# Side-chain changes in a minibinder against a Nocardia DUF4351 protein

An asparagine on one helix of the target, a DUF4351 domain-containing protein from Nocardia, meets both nonpolar and hydrogen-bonding side chains of an 89-residue minibinder. All structures and binding outcomes here are computed, and none has been tested experimentally.

Target sequence, possibly a single domain: MEKSPNATNDLFSLFTYISKVSETNARNLGRVVDQLGPLAKEIAITTAEQLRAEGEAKTLLRQLALKFGPLPDEVVDRIHAGDSAELETWAERVLTATTLDEFFA

Starting binder: SSRRERARRLFGRMDDLEAQILYLLAEANADELLGAEEPDDRLLRDNEGFRDYLDRQARRARDPERREFLEVARDILDEALEEYRRRFA

Each mutant is built on the best design so far and compared with it. Changed positions always belong to the binder.

## The central helix and its neighbours

The first mutant combines Q to N at position 20 and L to I at position 25. Binder Q20 grazes target L36, while L25 rests against target N28 and V32. The changes are predicted to hurt binding badly, and no reliable pose emerges. Isoleucine branches closer to the backbone and may fit poorly, though the two effects cannot be separated.

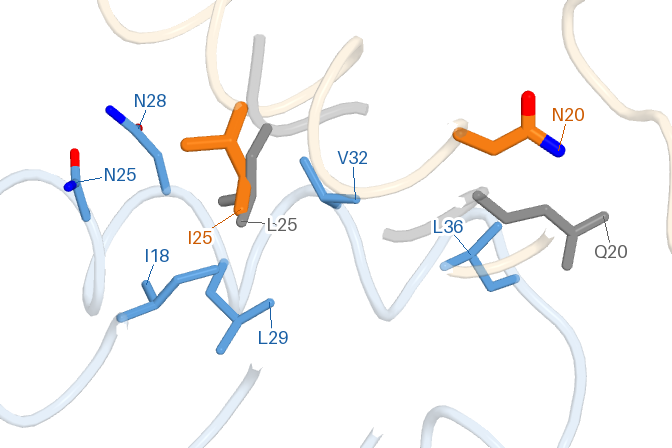
Q to N at 20 and L to I at 25 near target N28, V32 and L36, with old side chains gray, new ones orange and target residues blue. Each close-up shows one of several predicted models, with close polar atoms joined by dashes; the text goes by what most predictions agree on, which may be fewer bonds.

The next mutant has L to D at position 25 and D to E at position 46. Binder D46 hydrogen-bonds to target T24 and the backbone of E23 and T24. Predicted binding is greatly diminished, with no dependable placement. A charge beside target V32 and an overlong acid at 46 are both plausible causes.

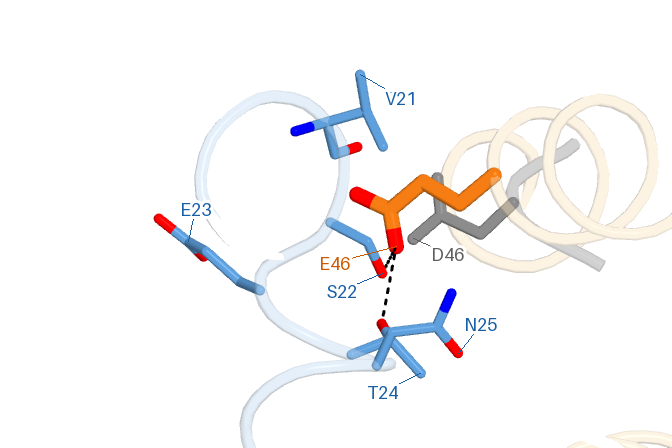
D to E at 46 beside target S22, E23 and T24.

L to K at position 17 and F to L at position 50 replace a leucine lying against target L11, L36, A40 and I43 and a ring against target N25. Modelled binding comes out weaker than for the starting design, and the pose is uncertain. Lysine probably suits that nonpolar patch poorly.

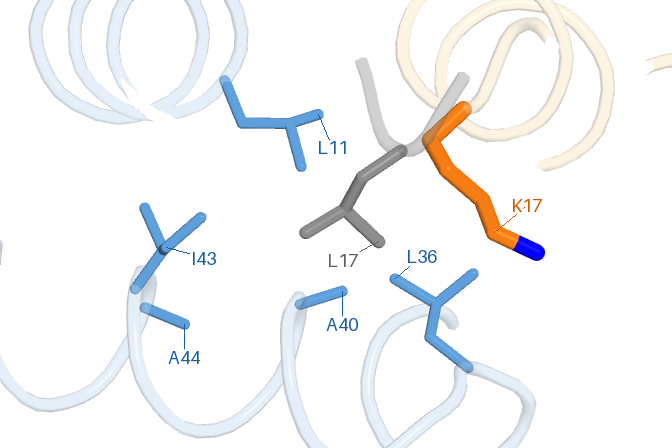
L to K at 17 among target L11, L36, A40 and I43.

E to H at position 18 is paired with Y to F at position 53. Binder E18 touches target L14 and the like-charged D10, while Y53 lies on target L14 and Y17. The changes are predicted to help binding greatly, and both are kept. The binder shifts: H18 meets target I43 and hydrogen-bonds to Q50, F53 lies against target Q50, L51 and E54, and binder I21 moves onto target V32, I43 and A44. Relief of charge repulsion and loss of the hydroxyl may both favor this placement.

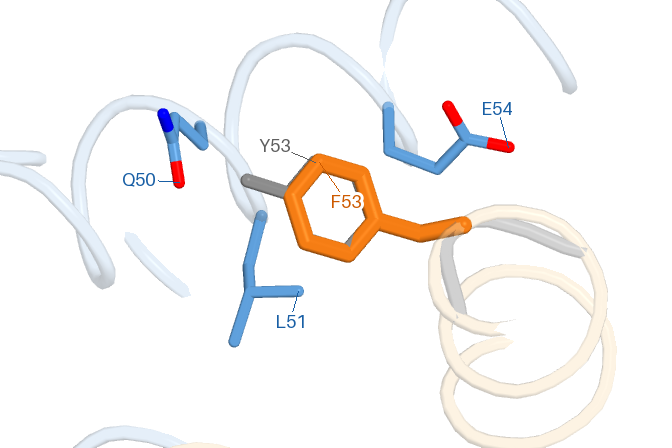
Y to F at 53 near target Q50, L51 and E54, with the old binder overlaid on the new pose.

## The charged rim

One mutant carries E to D at position 32 and R to E at position 56. Binder E32 forms a salt bridge with target R27 and a hydrogen bond with N28; R56 does likewise with target E54 and H80. Predicted binding falls sharply, leaving no credible pose. Aspartate may not reach far enough, and glutamate would be expected to repel E54.

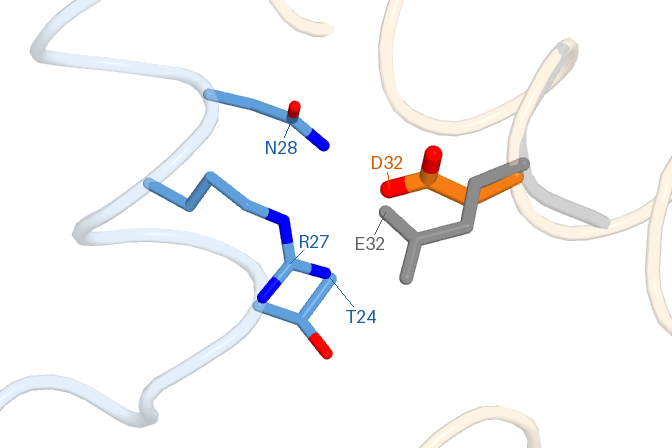
E to D at 32 near target R27 and N28, overlaid on the earlier pose.

R to Y at position 45 removes a charge near target R62, and R to N at position 56 again replaces the partner of target E54. Binding is modelled as much weaker than for the best design so far, without a settled pose. Since the first change should ease repulsion, the lost salt bridge is the likelier cause.

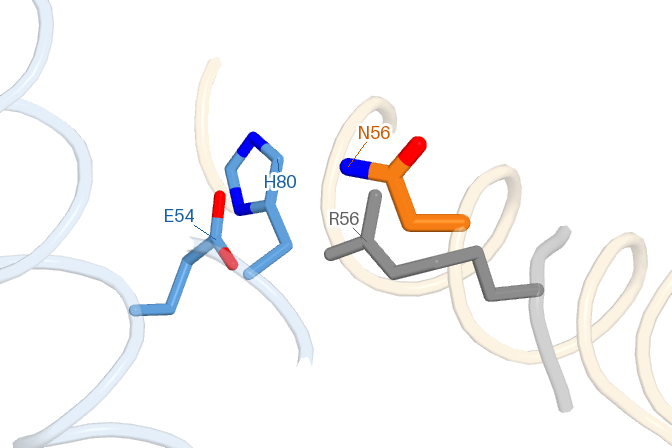
R to N at 56 beside target E54 and H80.

## The nonpolar middle and its edges

L to A at position 25 and L to A at position 43 trim leucines that touch target N28 and L29, and target T24, respectively. The changes are expected to hurt binding severely, and the binder finds no convincing position. Alanine may leave too much space unfilled.

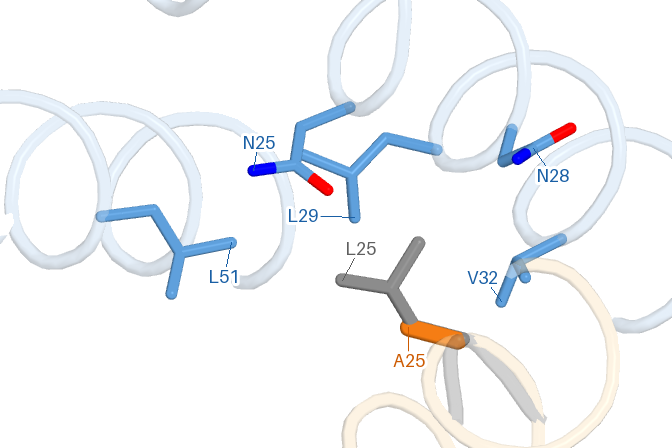
L to A at 25 near target N28 and L29, overlaid on the earlier pose.

Another mutant combines Q to N at position 20, L to M at position 25 and G to R at position 49. Binder Q20 now has no lasting contact, L25 sits as before, and G49 skims target E54 and K58. Computed binding is greatly diminished, with no trustworthy pose. Methionine may lack leucine's fit, or arginine may repel K58.

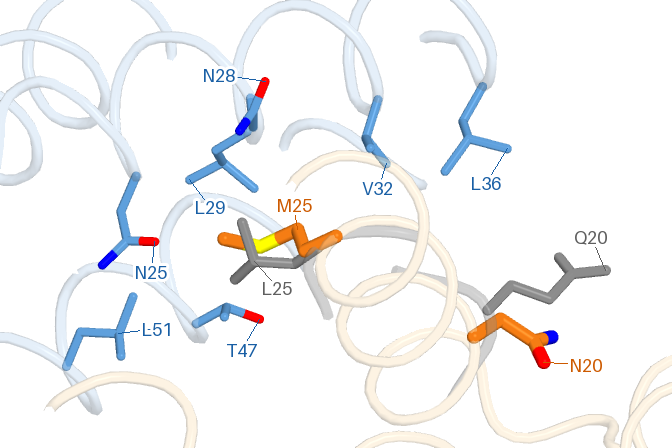
Q to N at 20 and L to M at 25 near target N28, L29 and V32.

H to Y at position 18 and I to E at position 21 alter the partner of target Q50 and the side chain nestled among target V32, I43, A44 and T47. Predicted binding comes out far weaker, and the placement is unresolved. Burying an acid in this largely nonpolar patch is probably costly.

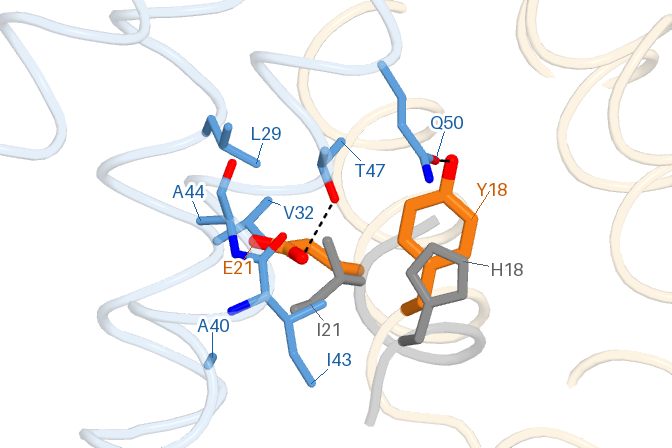
H to Y at 18 and I to E at 21 near target V32, I43, A44 and Q50.

L to A at position 24 shortens a contact with target V32 and L36, while E to K at position 32 reverses the charge facing target R27. The changes are predicted to hurt binding heavily, and no firm pose results. Repulsion from R27 is a likely contributor.

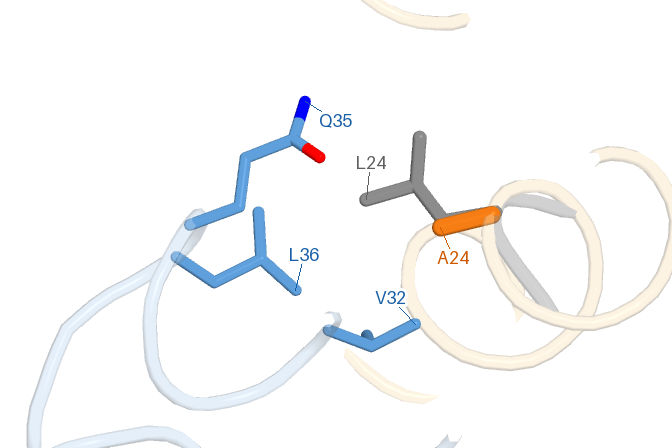
L to A at 24 near target V32 and L36, overlaid on the earlier pose.

A further mutant has L to K at position 24 and G to F at position 49, replacing that same leucine and the glycine near target E54 and K58. Predicted binding is enhanced, and both changes carry forward. Binder K24 keeps contact with target V32, while F49 covers target L51, E54, G55 and K58. The ring plausibly fills space beside G55, which has no side chain, although its contribution is not isolated.

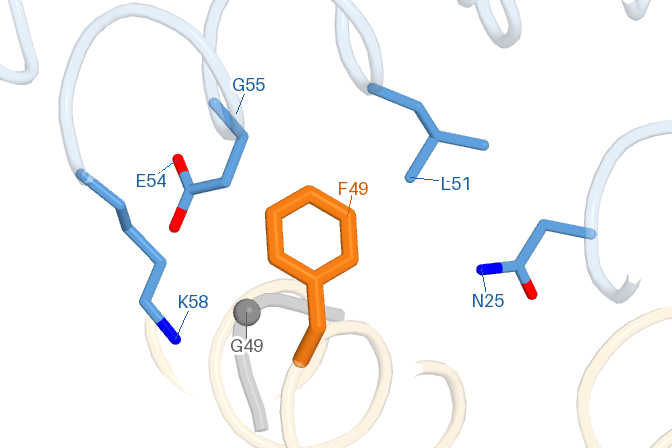
G to F at 49 beside target L51, E54, G55 and K58.

H to L at position 18 and L to E at position 25 replace residues touching target I43 and Q50, and target N28 and L29. Modelled binding is far weaker than for the best design so far, with no reliable pose. Leucine cannot hydrogen-bond to Q50, and glutamate probably suits the surface by L29 poorly.

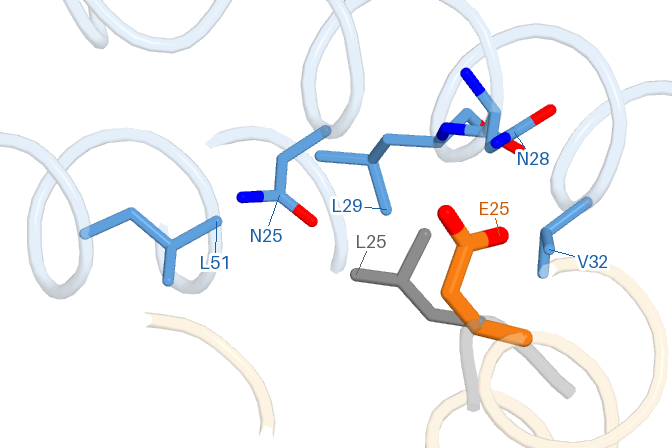
L to E at 25 near target N28 and L29, overlaid on the earlier pose.

I to V at position 21 accompanies L to I at position 22. Binder I21 spans target V32, A40, I43 and A44, whereas L22 only brushes target T47. The changes are predicted to hurt binding greatly. V21 retains only target I43, and I22 remains peripheral, suggesting that valine is too small here.

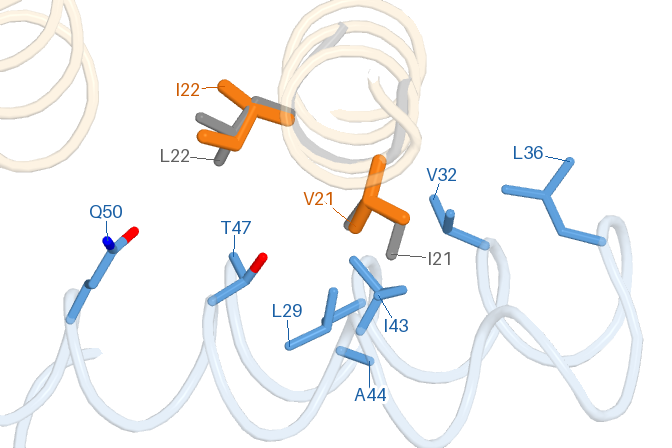
I to V at 21 and L to I at 22 near target V32, I43, A44 and T47.

## The flanks of the nonpolar patch

The next mutant joins G to P at position 12, A to L at position 28 and F to Y at position 50. Binder G12 makes no steady contact, A28 touches target N28, and F50 meets target N25 and L51. Computed binding is enhanced, and all three changes are retained. Binder L28 extends to target R31 and V32, Y50 keeps the same partners, and P12 stays off the interface. Leucine's added coverage is the most visible explanation, but no mutant tests it alone.

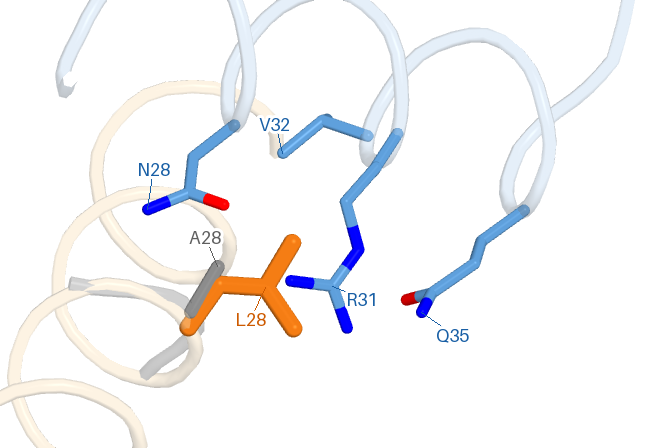
A to L at 28 beside target N28, R31 and V32.

L to I at position 17, L to A at position 43 and D to L at position 52 come together. Binder L17 rests on target A40 and I43, L43 grazes target T24, and D52 forms a salt bridge with target K58. Predicted binding comes out much weaker. I17 adds target L39 and A43 stays marginal, but the bridge disappears and binder F49 loses target L51 and K58. These losses probably outweigh the added contacts.

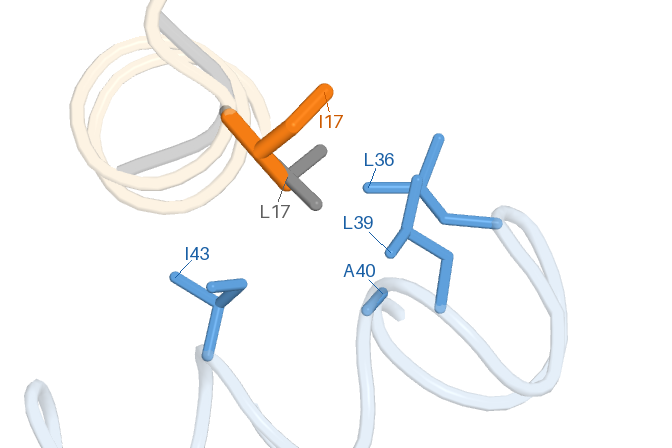
L to I at 17 near target L39, A40 and I43.

K to I at position 24, L to Q at position 28 and L to N at position 43 alter two contacts with target V32 and a faint one with target T24. The changes are expected to hurt binding badly, and the pose becomes uncertain. Polar glutamine may cover V32 less well, though any of the three could be responsible.

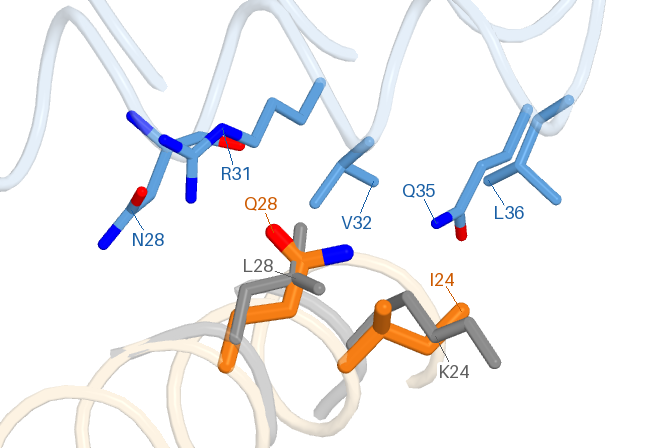
K to I at 24 and L to Q at 28 near target N28, R31 and V32.

## What the site favors

The best design overall is the mutant that introduces P12, L28 and Y50, which also inherits H18, K24, F49 and F53. Its interface is modelled with confidence, and it is predicted to bind far better than the start.

Final binder: SSRRERARRLFPRMDDLHAQILYKLAELNADELLGAEEPDDRLLRDNEFYRDFLDRQARRARDPERREFLEVARDILDEALEEYRRRFA

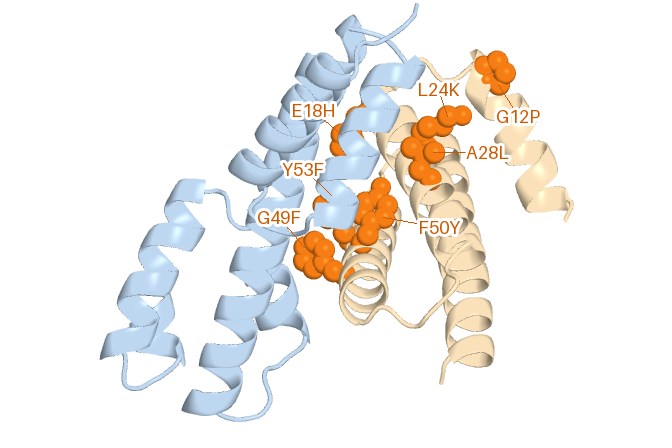
The final complex, with the target pale blue, the binder pale orange and side chains that differ from the start as orange spheres.

The predictions favor a nonpolar core of binder L17, I21, L25 and L28 against target L29, V32, A40, I43 and A44, with lysine tolerated at 24. Aromatic rings at binder 49, 50 and 53 suit the surface around target L51.

Polar partners ring this core: binder H18 for target Q50, N29 for target N25 and N28, E32 for target R27, D46 for target T24, D52 for target K58, and R56 for target E54 and H80.

Because every mutant combines changes, individual preferences remain inferences. The predictions argue against charges at 17, 21 or 25, a smaller residue at 21, any of the tested replacements for leucine at 25, and shortening, removing or reversing the charged side chains that form the salt bridges.